Mutating a minibinder against an ASCH domain protein

The target is an ASCH domain-containing protein from Actinomycetes.

Target sequence: MLFEPRLRAGIHDGTISVAYRRWKRPQVKVGGRYRVGSDRIRSMTEFDFIEVDAVDEIGARDIDDADALLAGYPSAEAARSDVGANGDDQLYRLAFRKIDMADPRAELASSAALSVEDLAEIDARLDRMDRSAKPGPWTREVLREIAERPEVRAKDLESCSRWPDLATFKVHVRKLKNLGLTLSLPVGYRLSPRGVEYLVRSSR

Starting binder: RTALERVLYSSEMEKLMNEVGQELSDKLGLTEEEVQFEFHDIMEDYLEAKGYTNSKQTIYSYKDEVINEMLEQ

Folding the sequences together gives this model.
Amino acid sequence: MLFEPRLRAGIHDGTISVAYRRWKRPQVKVGGRYRVGSDRIRSMTEFDFIEVDAVDEIGARDIDDADALLAGYPSAEAARSDVGANGDDQLYRLAFRKIDMADPRAELASSAALSVEDLAEIDARLDRMDRSAKPGPWTREVLREIAERPEVRAKDLESCSRWPDLATFKVHVRKLKNLGLTLSLPVGYRLSPRGVEYLVRSSR
Amino acid sequence: RTALERVLYSSEMEKLMNEVGQELSDKLGLTEEEVQFEFHDIMEDYLEAKGYTNSKQTIYSYKDEVINEMLEQ
């Protein structure tokens, strides 16, 4: 669930436990578990998770001062102002709590236990990415360069020059991260334990 | 708020996320909220890399590239 940076500390310590959303229909469910916020540079670290305890259809007039404080507003008036007047979408009140949950992306990336089937799946995924790429095959070149030059800015990696711009290069490296092979750092990248094991065992 | 945060949490970005959530929810087998979360995360990377002017046109100019990245995953 997306929250502004100003709310994330309160979600982490449990002082923020309510949110208001305008939706045509509920986008979360009771018992649902959701990642909180985005790390602009470190998307694999320091996420909190929440579990939704209630989803209620409300009117803006149903917001009171106590509830608004739990949503990170100074008053019910501030909360009503932010959610706006009645639009076409229904106003929902979400109640939630912070939970201790391991990040599935971080767990995948930290595991060097690759089966033969895992290696074959990674190979197949990387081969598809290489076949569709305008610059030609790139995935293993990028993985090897990140392995040899950890914590180097994306723009300073030699592999970056094969792409039209830095953003296009970065978004392709994200595909490797989604396979659990790379970690995004404040500066540049590093291979995950899974990525290291893949390179060691791969003949490609 | 930083200049980047003003763009990412603007009303224009919120409208764009709602549109993308509705367009891609069924295609990706995700809820609109899950689509919006991923779209926002990827858009931040595009804004940092390609630049931004805190304008509606800037985020809409990257919309299709971000959507294409999401569909390729």

Every structure and change in binding here is a prediction, not a measurement.

Problem. Binder E38 forms a salt bridge with target R174. What does E to F at position 38 do to binding?

Solution. It impairs predicted binding, and the variant cannot be placed reliably on the target. In this setting, the charge pair probably offers more than a ring can replace. The starting binder remains the parent sequence, which changes only when a variant improves on it.

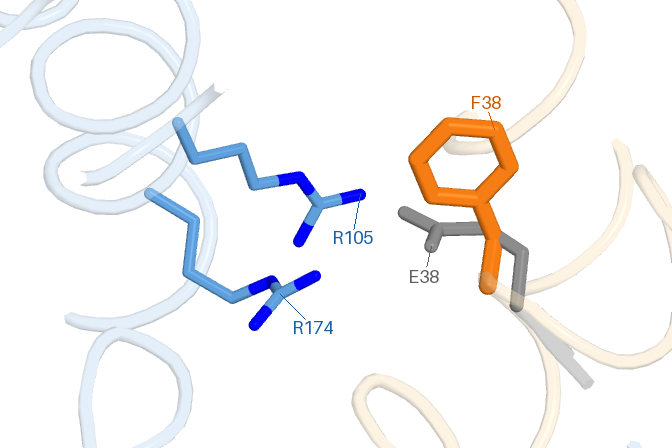
E to F at position 38, laid onto the parent's pose, with the old side chain gray, the new one orange, and target R105 and R174 blue. Throughout, dashed lines are the polar contacts of just the one model drawn; some don't hold up in repeat predictions, and the text doesn't count them.

Problem. Binder L4, in the first helix, only grazes target R40. How does predicted affinity respond to L to I at position 4?

Solution. Predicted affinity falls, and the binding mode becomes uncertain. So slight a contact hardly explains this, though isoleucine branches near the backbone and may suit the helix less well.

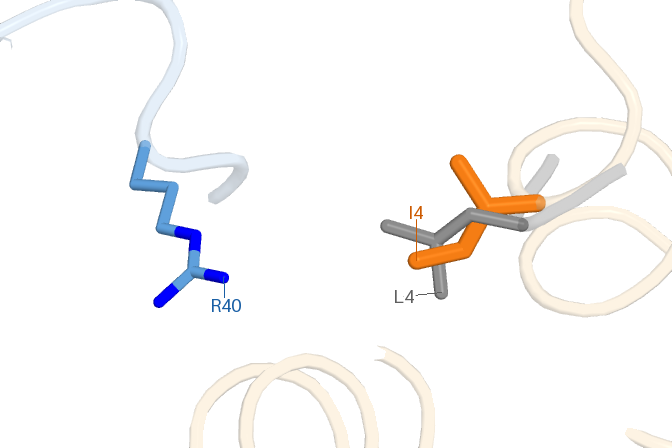
L to I at position 4, with target R40.

Problem. Binder E69, in the fourth helix, rests against target V171. With E to H at position 69, would the binder hold on more firmly?

Solution. No, less firmly, according to the prediction, and no dependable arrangement emerges. Perhaps a compact ring fits here less well than a long, flexible side chain.

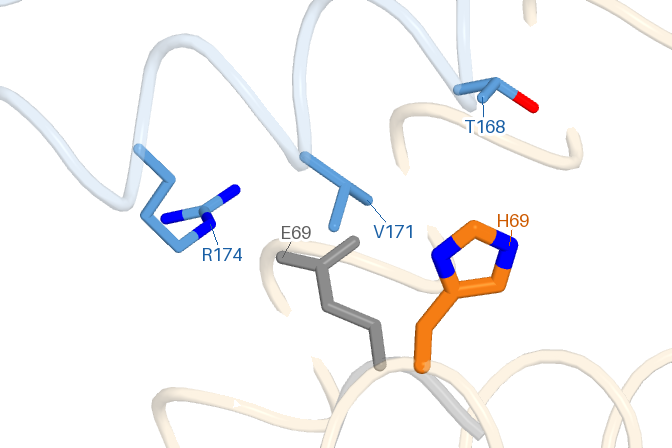
E to H at position 69, with target T168, V171 and R174.

Problem. Binder E33, in the third helix, touches target M1 and hydrogen-bonds to its backbone. Would E to Q at position 33 be preferred over the parent sequence?

Solution. Yes, it is predicted to bind better and is carried forward. Q33 lies against target M1, V28 and Y34 and hydrogen-bonds to target Q27, as binder N18 and Q36 now do too. Binder E5 loses its salt bridge to target R40. An amide can donate hydrogen bonds as well as accept them, which may suit this patch.

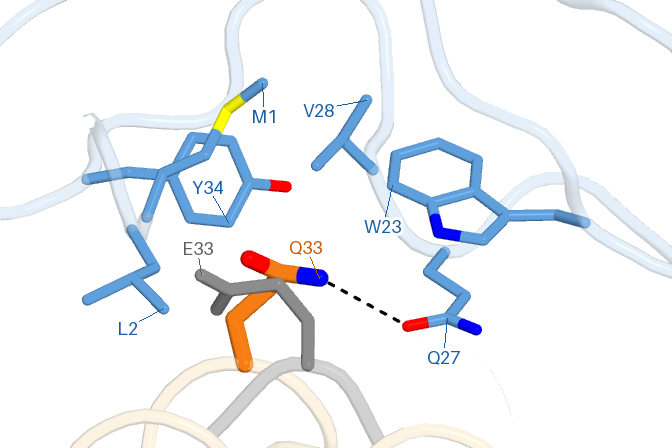
E to Q at position 33, with target M1, Q27, V28 and Y34.

Problem. Binder E72, near the chain's end, makes a salt bridge with target K175. Is E to S at position 72 positive, negative or null for affinity?

Solution. Strongly negative in the prediction, with no trustworthy placement. Short, neutral serine cannot make a salt bridge, which may leave this end unanchored.

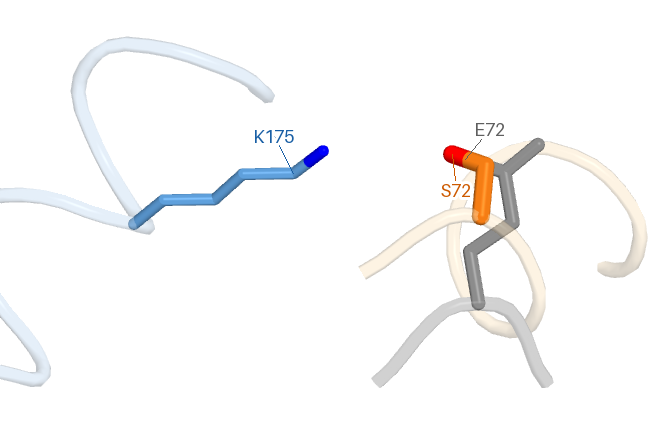
E to S at position 72, with target K175.

Problem. Binder E5, in the first helix, now just brushes target P5. What does E to N at position 5 do to binding?

Solution. It greatly impairs predicted binding and leaves the docking unresolved. That faint contact offers no explanation; lost negative charge or asparagine's poor helix propensity might.

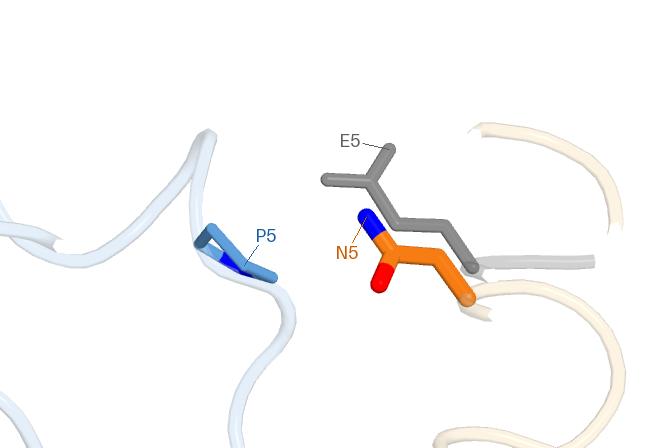
E to N at position 5, with target P5.

Problem. Binder K15, in the second helix, has no lasting contact with the target. What happens to predicted affinity with K to E at position 15?

Solution. Predicted affinity rises, and this variant becomes the parent sequence. The binder shifts, and E15 meets target W23 and Q27 while hydrogen-bonding to the backbone of K24. Binder R1 pairs with target D82 and binder S11 bonds to the backbone of target R22, although binder E32 loses its salt bridge to target R25. An acid plausibly suits this basic loop better than lysine does.

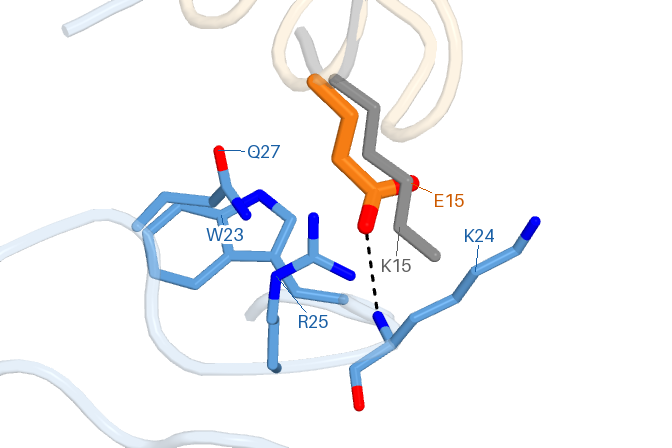
K to E at position 15, with the old binder laid onto the new pose beside target W23, K24, R25 and Q27.

Problem. Binder E38 now hydrogen-bonds to target N178. Would L in its place, E to L at position 38, give a firmer hold?

Solution. No, the modelled hold is about as firm as before, and the mutation is not kept. L38 leans on target R174, so new packing may offset the lost hydrogen bond.

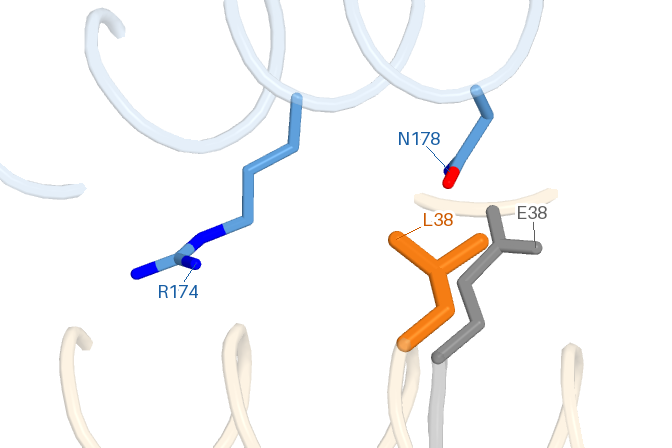
E to L at position 38, with target R174 and N178.

Problem. Binder E14, in the second helix, forms a salt bridge with target R21 and hydrogen bonds with target W23 and the L2 backbone. Would E to M at position 14 beat the parent sequence?

Solution. No, the parent sequence is predicted to bind far better. The variant finds no convincing position, probably because methionine cannot reproduce this polar network.

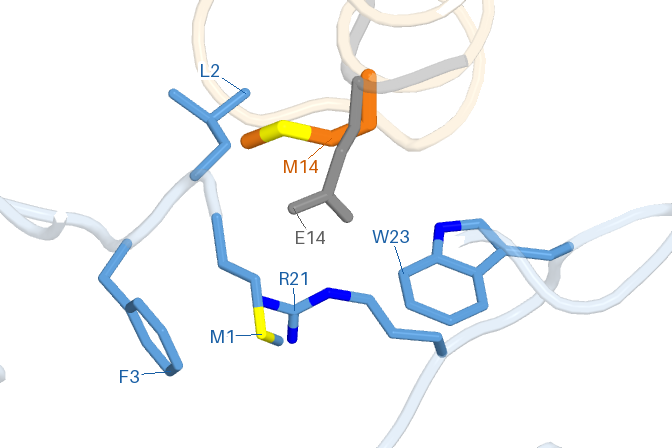
E to M at position 14, laid onto the parent's pose, with target L2, R21 and W23.

Problem. Binder E15 touches target W23 and Q27 and bonds to the K24 backbone. How would you rate E to R at position 15 for affinity?

Solution. Negative, by prediction. R15 finds no stable partner, and the links from binder R1 to target D82 and binder S11 to target R22 disappear. Like lysine, arginine is probably repelled by the basic loop.

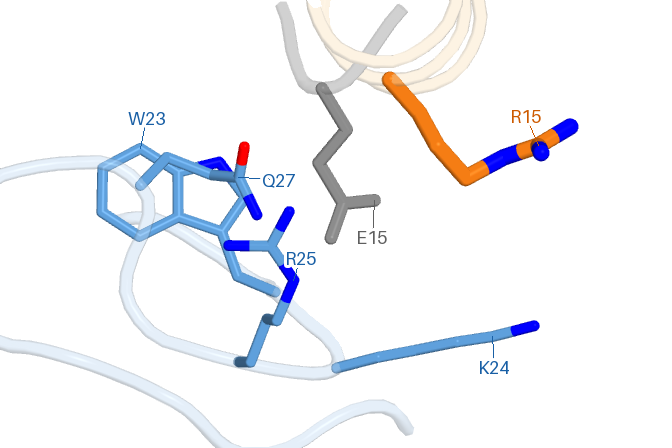
E to R at position 15, with target W23, K24, R25 and Q27.

Problem. Binder E14 ties together target L2, R21 and W23. How does E to S at position 14 affect binding?

Solution. It severely impairs predicted binding. S14 still touches L2 and hydrogen-bonds to W23, but loses the R21 salt bridge and the backbone bond. Taken with methionine, this suggests that the site needs both glutamate's reach and its carboxylate.

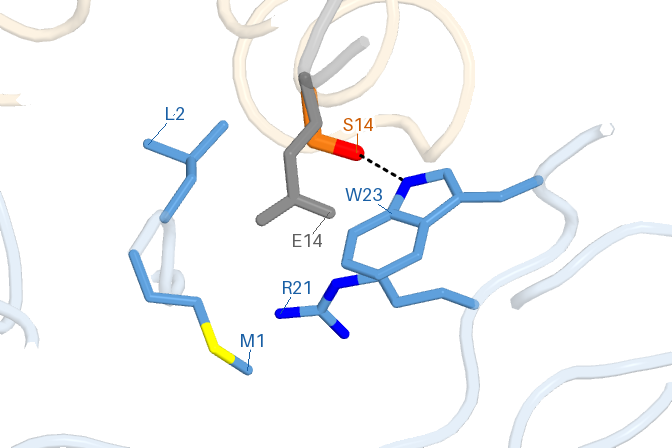
E to S at position 14, with target M1, L2, R21 and W23.

Problem. Binder D41, in the third helix, sits against target R174 in a salt bridge. How does predicted affinity change with D to H at position 41?

Solution. Predicted affinity falls. H41 instead contacts target S38, D39 and R40, bonding to the D39 backbone. These contacts apparently do not repay leaving R174.

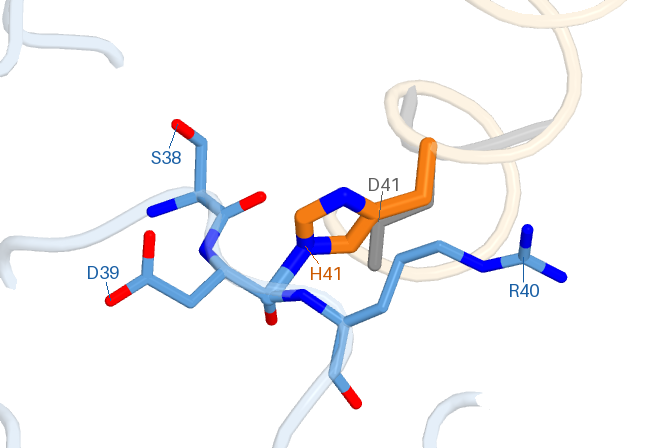
D to H at position 41, with the old binder laid onto the new pose beside target S38, D39 and R40.

Problem. Binder Q33 now hydrogen-bonds to the backbone of target R33 and R35 and lies along Y34 and R35. Would Q to M at position 33 tighten the grip?

Solution. No, the computed grip is much weaker, and the complex is poorly defined. Methionine is similar in size but has no amide, so the backbone bonds are the likely loss.

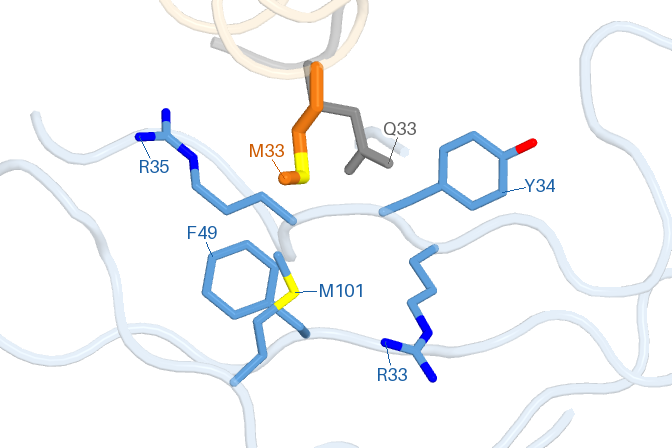
Q to M at position 33, with target R33, Y34 and R35.

Problem. Binder E69 still rests on target V171. Would E to R at position 69 be preferred?

Solution. No, neither is predicted to bind better, so the parent sequence stays. R69 keeps the V171 contact and adds a salt bridge to target D165 and a hydrogen bond to T168. Extra contacts need not bring a gain, and a flexible chain of either charge seems acceptable here.

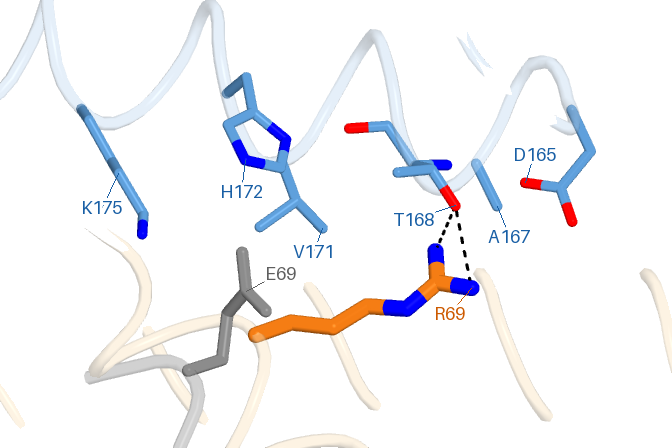
E to R at position 69, with target D165, T168 and V171.

Problem. Binder E38 retains its hydrogen bond to target N178. In the current parent sequence, is E to F at position 38 positive, negative or null?

Solution. Positive, by prediction, and it is carried forward. F38 settles against target V171 and R174, while binder L30 gains contact with N178. The same mutation hurts the starting binder, where E38 pairs with R174. With that pair already gone and the binder shifted, the ring probably has less to replace and a better surface to cover.

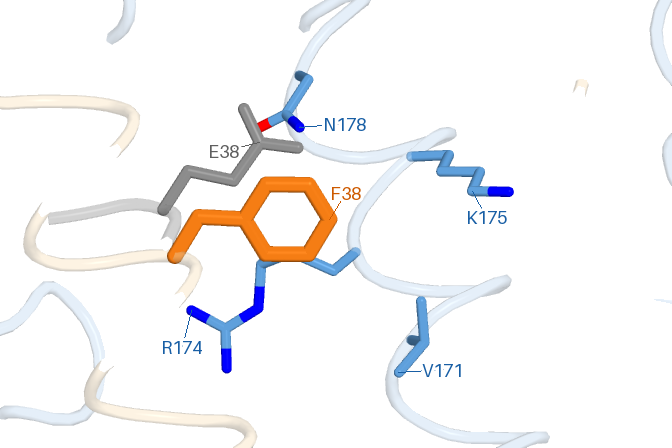
E to F at position 38, with target V171, R174, K175 and N178.

Problem. Binder I42, in the third helix, contacts target V171. What does I to T at position 42 do to binding?

Solution. It improves predicted binding and joins the parent sequence. T42 keeps the V171 contact and hydrogen-bonds to target R174. Binder F37 reaches target V36, while binder D41 loses its salt bridge to R174. Threonine's methyl and hydroxyl groups seem to suit this boundary between nonpolar and charged surface.

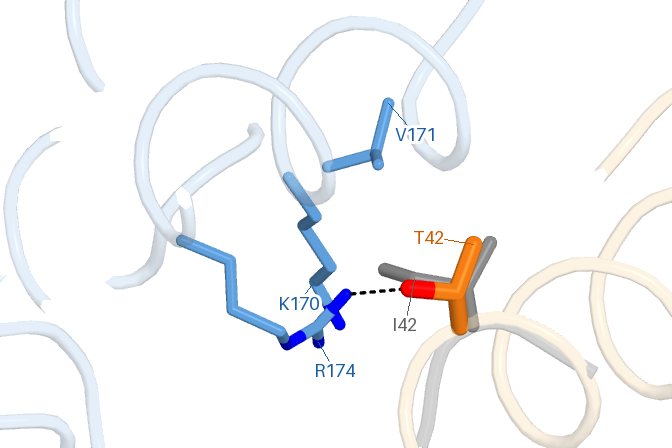
I to T at position 42, with target K170, V171 and R174.

Problem. Binder M70, in the fourth helix, skims target V171 and K175. What becomes of predicted affinity with M to I at position 70?

Solution. Predicted affinity holds steady, and the mutation is not kept. I70 is just as peripheral, which probably explains why the exchange matters little.

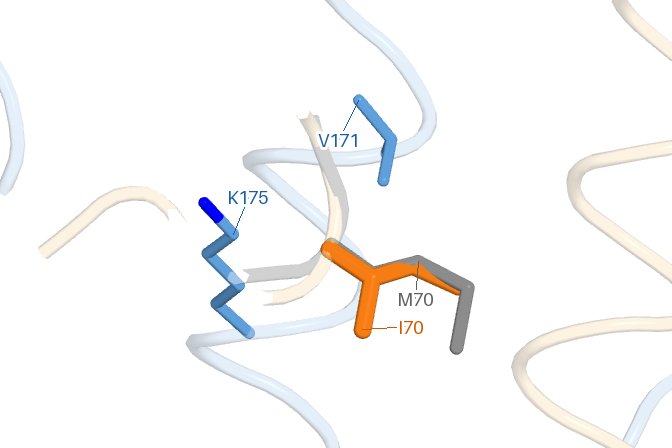
M to I at position 70, with target V171 and K175.

The best design carries E15, Q33, F38 and T42, and is predicted to bind far better than the starting binder, with a well-defined interface.

Final binder: RTALERVLYSSEMEELMNEVGQELSDKLGLTEQEVQFFFHDTMEDYLEAKGYTNSKQTIYSYKDEVINEMLEQ

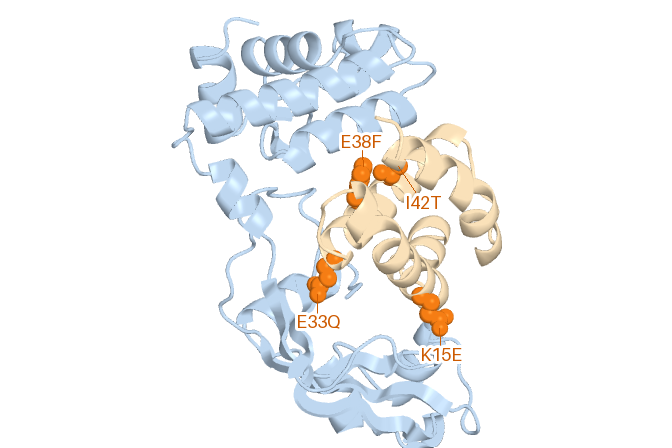
The final complex, with the target pale blue, the binder pale orange and the side chains that differ from the start as orange spheres.

What, then, does this target want? The predictions favor glutamates at binder positions 14 and 15, the first engaging target L2, R21 and W23, the second the loop around K24. They favor an amide at position 33 to bond with the backbone of the target's R33 to R35 strand. Against the target helix bearing V171 and R174, they favor threonine at 42, aspartate over histidine at 41, and phenylalanine at 38 once E15 and Q33 are in place.

The predictions argue against a positive charge at binder position 15, removing the carboxylate at 14, methionine at 33 and histidine at 69. They also favor keeping binder E72 beside target K175, and caution with binder L4 and E5, where even a residue with little target contact can be costly to change.